# Side-chain replacements in a minibinder against an EthD domain-containing protein

A methionine on a helix of the target, an EthD domain-containing protein from Alphaproteobacteria, offered its long, flexible side chain to a binding site built from helices, strands and a loop. Facing it was a helical minibinder of 93 residues. All structures and binding outcomes described here were predicted by computer, and none was measured.

Target sequence: MAVLTVLYPAAEGAKFDQAYYDATHIPLVKEAFTPTGLTGVQVLKGVSGGGDAPAPYVVIVNLTFRDVEALQASLAGPRAPEVMGDVPRFTDITPILQISLAS

Starting binder sequence: SQLAKRLKAKYILYVFQMKLSIAQARGNKKKMRRKIKKIERIKKKIDKDPSNEEIEKIKKEHKKKLDILIDIIEKAIKEDWSADKLMEEVNAQ

Here is the predicted structure of the unmutated complex.
Amino acid sequence: MAVLTVLYPAAEGAKFDQAYYDATHIPLVKEAFTPTGLTGVQVLKGVSGGGDAPAPYVVIVNLTFRDVEALQASLAGPRAPEVMGDVPRFTDITPILQISLAS
Amino acid sequence: SQLAKRLKAKYILYVFQMKLSIAQARGNKKKMRRKIKKIERIKKKIDKDPSNEEIEKIKKEHKKKLDILIDIIEKAIKEDWSADKLMEEVNAQ
Repeated sequence: MAVLTVLYPAAEGAKFDQAYYDATHIPLVKEAFTPTGLTGVQVLKGVSGGGDAPAPYVVIVNLTFRDVEALQASLAGPRAPEVMGDVPRFTDITPILQISLAS
Repeated sequence: SQLAKRLKAKYILYVFQMKLSIAQARGNKKKMRRKIKKIERIKKKIDKDPSNEEIEKIKKEHKKKLDILIDIIEKAIKEDWSADKLMEEVNAQ
């Protein structure tokens, strides 16, 4: 299994429309990438950091793919533009992306 | 090869991440100029990765995609494109 993790850093004044993300963006991601091997989506909503610190990330999402080839096909595929173009609709945060292998 | 697979995934992610970053610039010319500099830095990182004949083909392919993004950004700045027009051109690639 291969995982694309998308992290939206918290910052003063940063905007993140949670309702749009949940109701529109996540369904779009599933529609776009399920045909090319997306098998799971886990959205993690920031609650807190360590001690009294605020959460360092507003949202972390794990997109699980069948394998690395499926992940590559999705990111380089025909529906990726729709997913990328939707990001400004819910946030002005530039996400951090990481590819991981699940052991 | 396992190394070639790892590097290909890394380069696909570089391109995808840069397209996202351009989208977040929302047509702001100062931010877009900074993306050109970031792309040049990414290309240098690609050049420093291990290489062989198979890997050089992968590097060339993805550096070409990054160069196309530079060309699009430069045209967007010169012709004063809307954010929507910019993303239409980026997404056609």

That methionine, Met84, formed a nonpolar surface with target Leu75, Val87 and Leu97, and the binder's first helix lay across it. Each step made one or more replacements in the incumbent, the best design up to that point, and was compared with it.

Step 1. K8N and N91L were made together. Binder Lys8, on the first helix, had grazed target Gln72, while Asn91, on the fourth, had rested against target Pro81. The pair was predicted to be tolerated without benefit, and the starting design stayed. Asn8 hydrogen-bonded to Gln72 and Leu91 met Met84, but binder Gln24 and Arg26 lost some packing, possibly offsetting these gains.

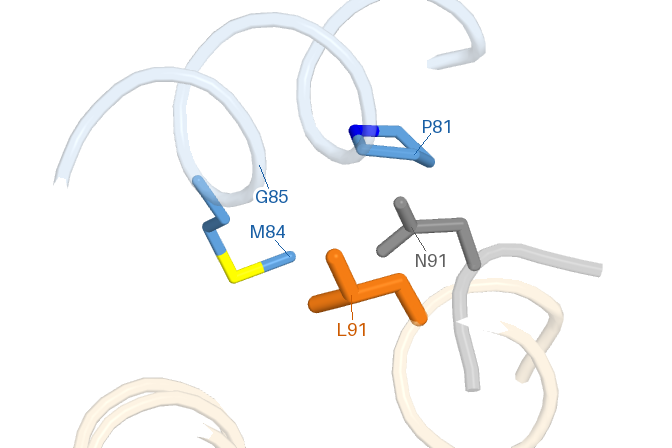
N91L beside target Pro81, Met84 and Gly85, with the old side chain gray, the new one orange and target residues blue. The close-ups each come from a single predicted structure, whose polar contacts are dashed; the description keeps to bonds found in a majority of the models.

Step 2. A23I enlarged a first-helix alanine that had touched target Pro88. The replacement was predicted to be highly advantageous and was carried forward. Ile23 reached both Pro88 and Met84, so its branched hydrocarbon probably filled space that a lone methyl group had left open.

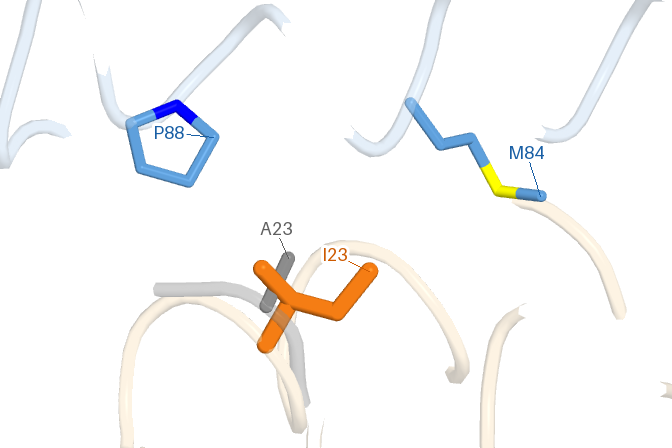
A23I with target Met84 and Pro88.

Step 3. K8Y and F16G altered the first helix, where Lys8 now leaned on target Gln72 and Phe16 sat among target Leu75, Met84 and Leu97. The variant scored far below the incumbent. Tyr8 still met Gln72, but Gly16 hardly reached Met84 or Leu97. Removing the ring likely left a cavity, and glycine favors helices poorly, although neither replacement was tested alone.

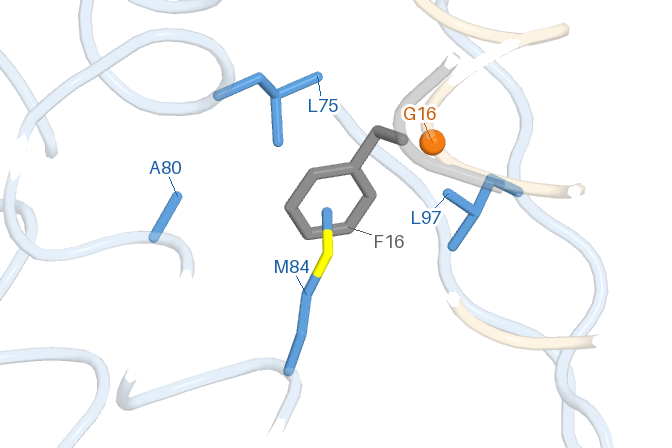
F16G among target Leu75, Ala80, Met84 and Leu97.

Step 4. I12S put a small polar residue in place of a first-helix isoleucine that had pressed against target Gln72 and Leu75. It was predicted to stabilize the complex and became part of the incumbent. Ser12 hydrogen-bonded to Gln72, while binder Leu13 gained contact with Leu75 and binder Phe16 with target Ala80. Although binder Lys5 and Leu20 gave up contacts, the smaller residue may have let the helix settle more comfortably.

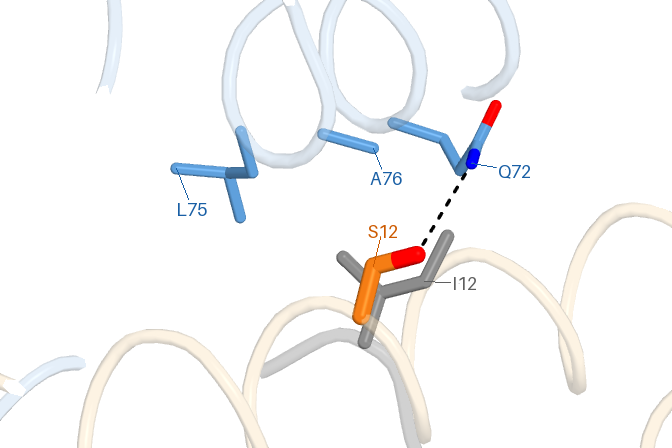
I12S near target Gln72, Leu75 and Ala76.

Step 5. L20W introduced the largest side chain where a first-helix leucine had nestled against target Met84, Val87 and Pro95. It was predicted to be severely damaging and was dropped. No reliable bound arrangement emerged, so the new contacts were unknown. The indole was plausibly too large for the space.

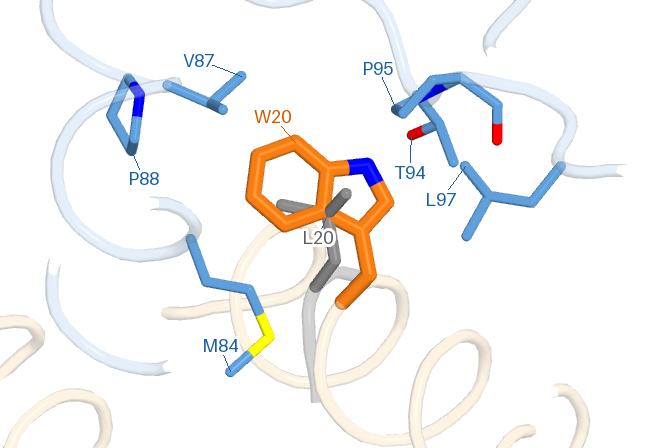
L20W with target Met84, Val87, Pro88, Thr94, Pro95 and Leu97.

Step 6. L13K placed a charge on the first helix, where leucine had contacted target Leu75, Leu97 and Ile99. The variant scored about level with the incumbent, which was retained. Lys13 lost Leu75 but kept the two strand residues, presumably because its hydrocarbon stem could partly stand in for leucine.

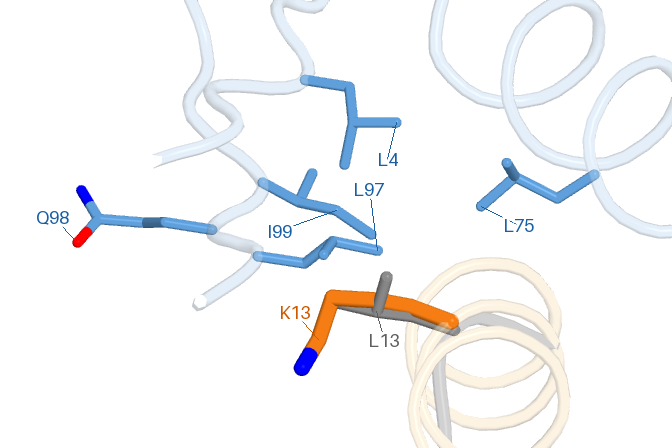
L13K facing target Leu4, Leu75, Leu97, Gln98 and Ile99.

Step 7. S12A removed the hydroxyl through which binder Ser12 had bonded to target Gln72. The replacement was predicted to be tolerated, and serine stayed. Ala12 only brushed Gln72 and Leu75, suggesting that the benefit in step 4 owed more to shedding bulk than to forming a hydrogen bond.

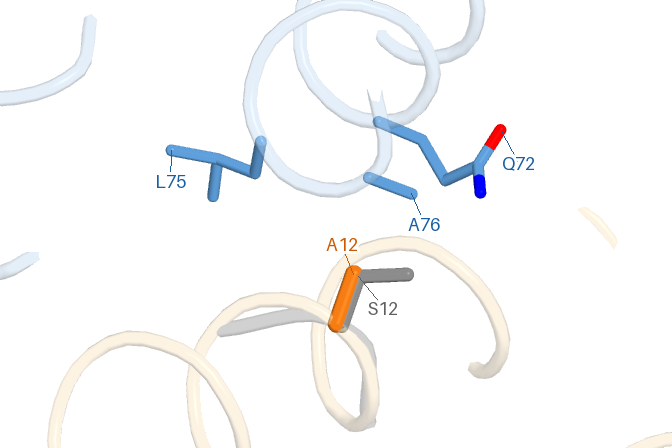
S12A near target Gln72, Leu75 and Ala76.

Step 8. I23M substituted an unbranched chain for the binder isoleucine that spanned target Met84 and Pro88. It was predicted to destabilize the complex and was not kept. Met23 touched only Met84, and Arg26 in the adjoining binder loop also lost its packing against Pro88. A compact, branched shape seemed better suited to covering that proline.

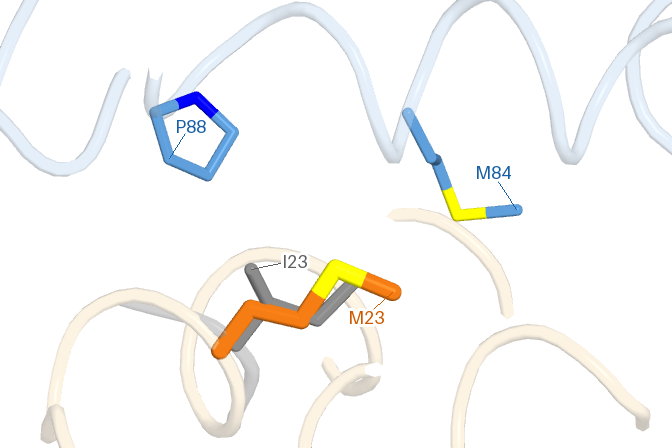
I23M with target Met84 and Pro88.

Step 9. S12L exchanged binder Ser12, the hydrogen-bond partner of target Gln72, for leucine. The variant scored below the incumbent. Leu12 lay against Gln72 and Leu75 as isoleucine had, and the contacts that binder Leu13 and Phe16 had gained in step 4 disappeared. A bulky residue here apparently made its own contacts at its neighbors' expense.

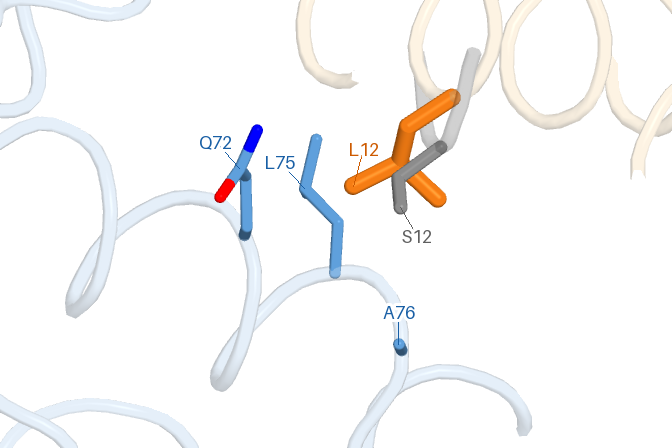
S12L near target Gln72, Leu75 and Ala76.

Step 10. L13V shortened the binder leucine lying on target Leu75, Leu97 and Ile99, and M87N replaced a fourth-helix methionine that had skimmed target Pro88. Together they were predicted to be neutral, leaving the incumbent in place. Val13 kept the same partners, while Asn87 made no lasting contact. A smaller hydrophobic residue appeared sufficient at position 13.

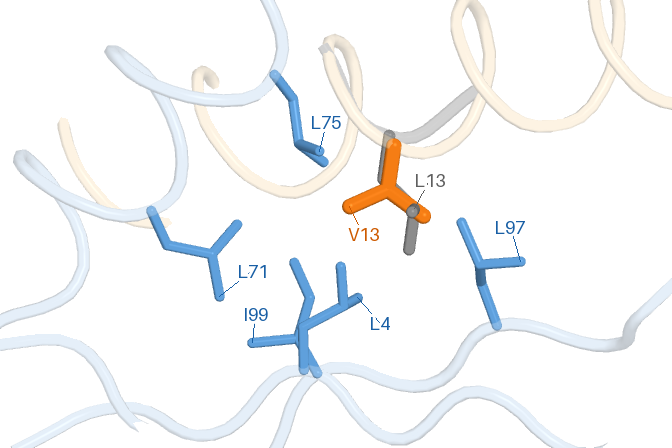
L13V facing target Leu4, Leu71, Leu75, Leu97 and Ile99.

Step 11. L20I moved the branch point of the binder side chain that met target Met84, Val87 and Pro95. It was predicted to be tolerated but was not adopted. Ile20 held Met84 and Pro95 and let go of Val87. Unlike tryptophan, it preserved leucine's volume, which probably mattered more than exact shape.

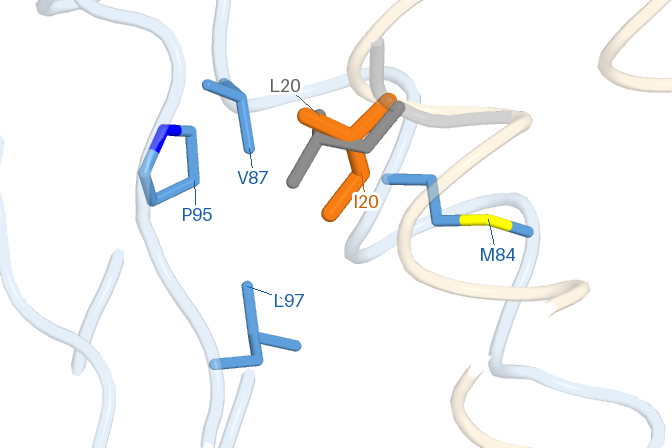
L20I with target Met84, Val87, Pro95 and Leu97.

Step 12. L13Y and Q17V changed successive turns of the first helix. Leu13 had touched target Leu75, Leu97 and Ile99, and Gln17 had shared Leu97. The pair was predicted to destabilize the complex greatly and was discarded. Yet Tyr13 added packing with target Leu4 and Gln98 and hydrogen bonds to the strand backbone, while Val17 kept Leu97. Binder Leu20 lost Met84, hinting at a displaced helix, but the contacts did not clearly explain the result or single out either replacement.

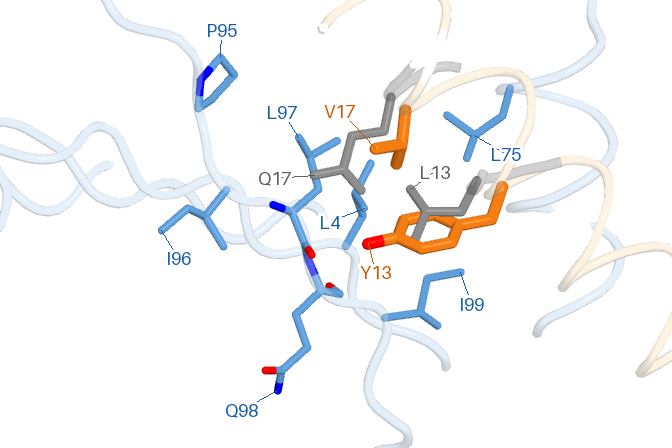
L13Y and Q17V beside target Leu4, Leu75 and Pro95 through Ile99.

Step 13. Q17Y and N91W brought aromatic rings to binder positions that had contacted target Leu97 and Pro81, respectively. The variant scored below the incumbent. Tyr17 kept Leu97 and reached target Thr94, whereas Trp91 made only glancing contact with Pro81. Either ring, or both, may have fitted poorly.

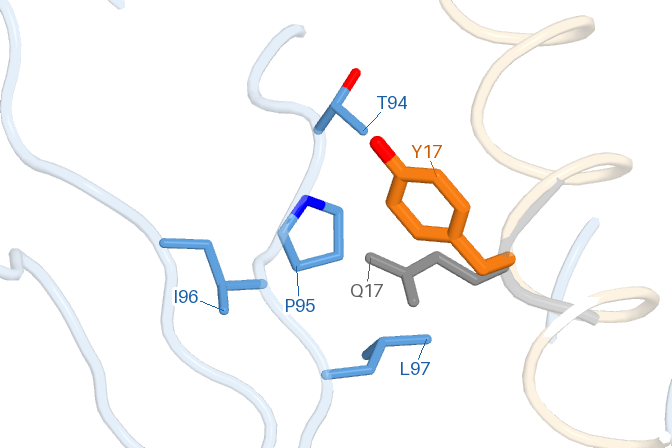
Q17Y beside target Thr94, Pro95, Ile96 and Leu97.

Step 14. K5R and K19T replaced two first-helix lysines, the former salt-bridged to target Glu69 and the latter lying against Met84. They were predicted to be tolerated, with no change of incumbent. Arg5 preserved the salt bridge and Thr19 still touched Met84, which likely explained why so little changed.

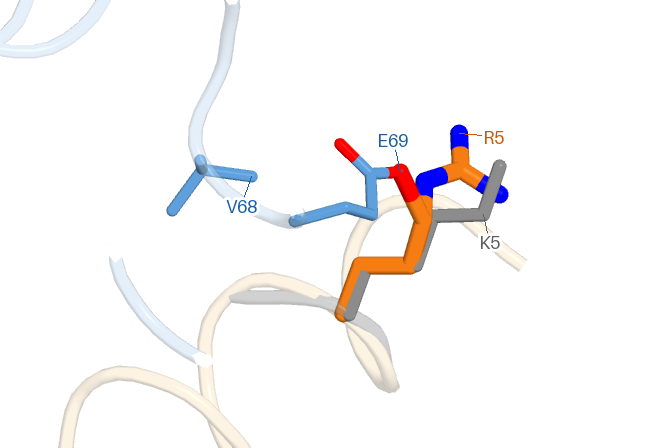
K5R with target Val68 and Glu69.

Step 15. E40R reversed a charge on the second helix, where glutamate had made no persistent target contact, and N91L again replaced the binder asparagine beside target Pro81. The pair was predicted to be advantageous, and both were carried forward. Arg40 stayed off the interface, while Leu91 covered Pro81 and Met84. Binder Arg26 gained a hydrogen bond to the backbone of target Thr91 and packing with Asp92, although binder Ile23 lost Met84. Leucine's nonpolar contacts may have helped, but N91L had brought no gain alongside K8N in step 1, so it could not be credited alone.

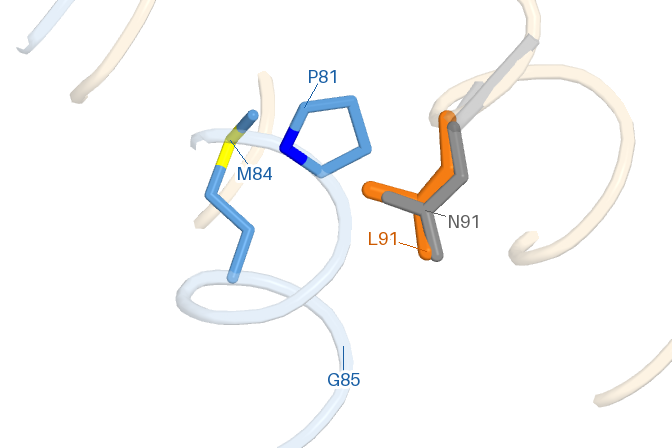
N91L beside target Pro81, Met84 and Gly85.

Step 16. K10M removed the charge from a first-helix residue at the fringe of target Ile99. The variant scored on a par with the incumbent and was set aside. Met10 made equally faint contact, so the position was probably too peripheral for added hydrophobicity to matter.

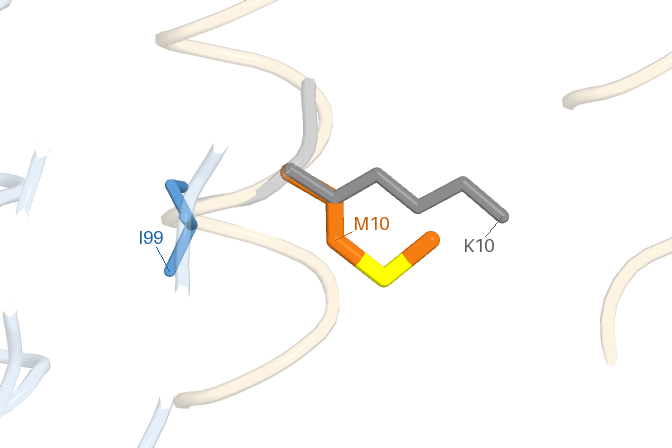
K10M near target Ile99.

Step 17. K8Y was now paired with F16Q. Binder Lys8 had rested on target Gln72, and Phe16 on target Leu75, Ala80, Met84 and Leu97. The combination was predicted to be strongly damaging and was rejected. Tyr8 kept Gln72, while Gln16 traded the ring's packing for a hydrogen bond to the Leu75 backbone. Lost hydrophobic burial was the likely cause, as in step 3, though both variants also carried K8Y.

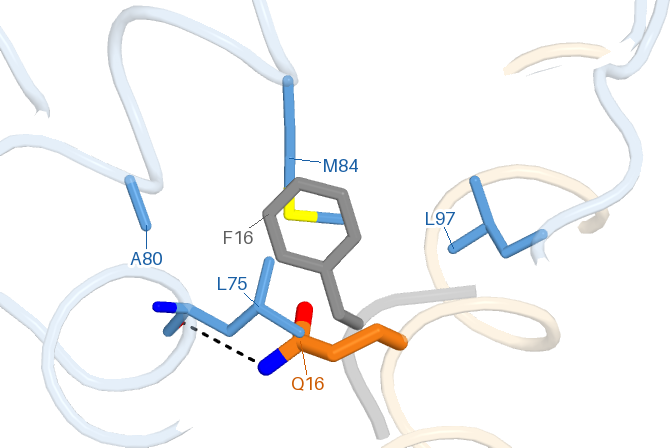
F16Q among target Leu75, Ala80, Met84 and Leu97.

Step 18. L91Y set a phenol ring where the binder leucine had covered target Pro81 and Met84. The variant scored far below the incumbent. Tyr91 shifted to Met84 and Gly85, and binder Arg26 lost its hold on target Thr91 and Asp92. The rigid ring seemed to fit poorly beside Pro81 and may have disturbed the loop contacts in turn.

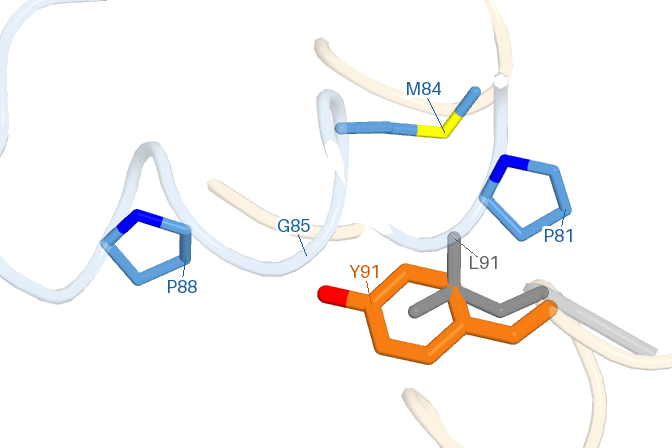
L91Y beside target Pro81, Met84, Gly85 and Pro88.

Step 19. I23V trimmed the binder isoleucine on target Pro88, and L91Y again replaced the leucine on Pro81 and Met84. The pair was predicted to destabilize the complex markedly, and the incumbent stood. Val23 had no stable target contact, Tyr91 moved to Met84 and Gly85, and binder Gln24 and Arg26 lost their hydrogen bonds to target Thr91. Valine may have been too short, but L91Y alone had already been very costly, leaving its partner's effect uncertain.

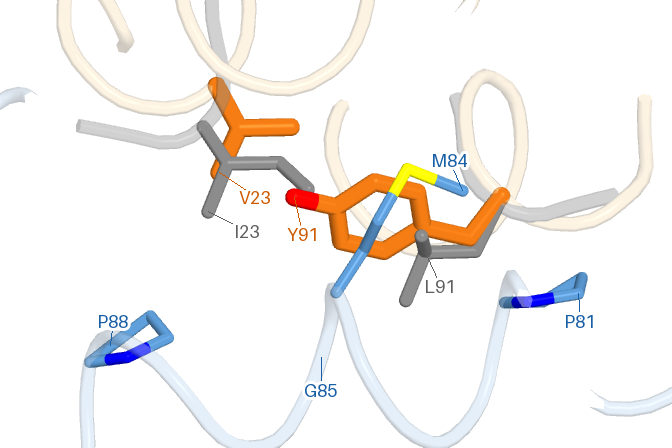
I23V and L91Y with target Pro81, Met84, Gly85 and Pro88.

The best design overall was that of step 15, which carried I12S, A23I, E40R and N91L. It scored far above the starting design, and its interface was predicted with confidence.

Final binder sequence: SQLAKRLKAKYSLYVFQMKLSIIQARGNKKKMRRKIKKIRRIKKKIDKDPSNEEIEKIKKEHKKKLDILIDIIEKAIKEDWSADKLMEEVLAQ

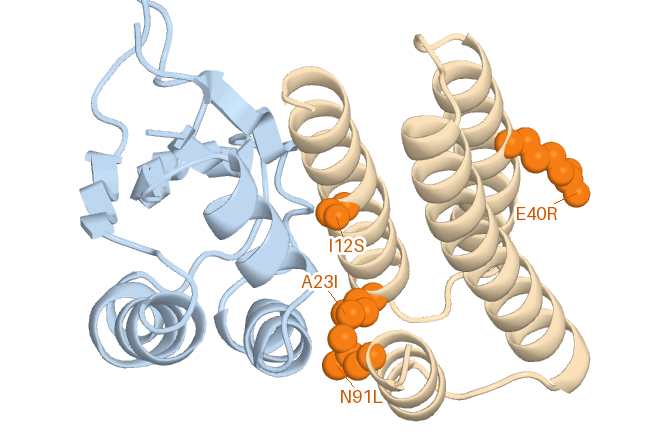
The whole final complex, with the target pale blue, the binder pale orange and side chains that differ from the start as orange spheres.

The predictions favored a binder that covered the target's nonpolar surface with closely fitted side chains: the phenylalanine ring at position 16 among target Leu75, Ala80, Met84 and Leu97, leucine or isoleucine at 20 against Met84, and isoleucine at 23 on Pro88. They preferred a small residue, serine or alanine, at binder position 12, and leucine suited position 91 beside target Pro81 and Met84, at least in the company of Arg40. Polar contacts flanked this core, with lysine or arginine at binder position 5 paired to target Glu69, and binder Gln24 and Arg26, which were never varied, bonded to the backbone of the target loop. Binder positions 10, 13, 19 and 87 allowed some latitude.

The predictions disfavored bulk at 12, tryptophan at 20, methionine at 23 and tyrosine at 91. They also went against the paired replacements that removed Phe16 or placed tyrosine at 13 or 17. On this target, a side chain that preserved its neighbors' packing generally fared better than one that added contacts while disrupting theirs.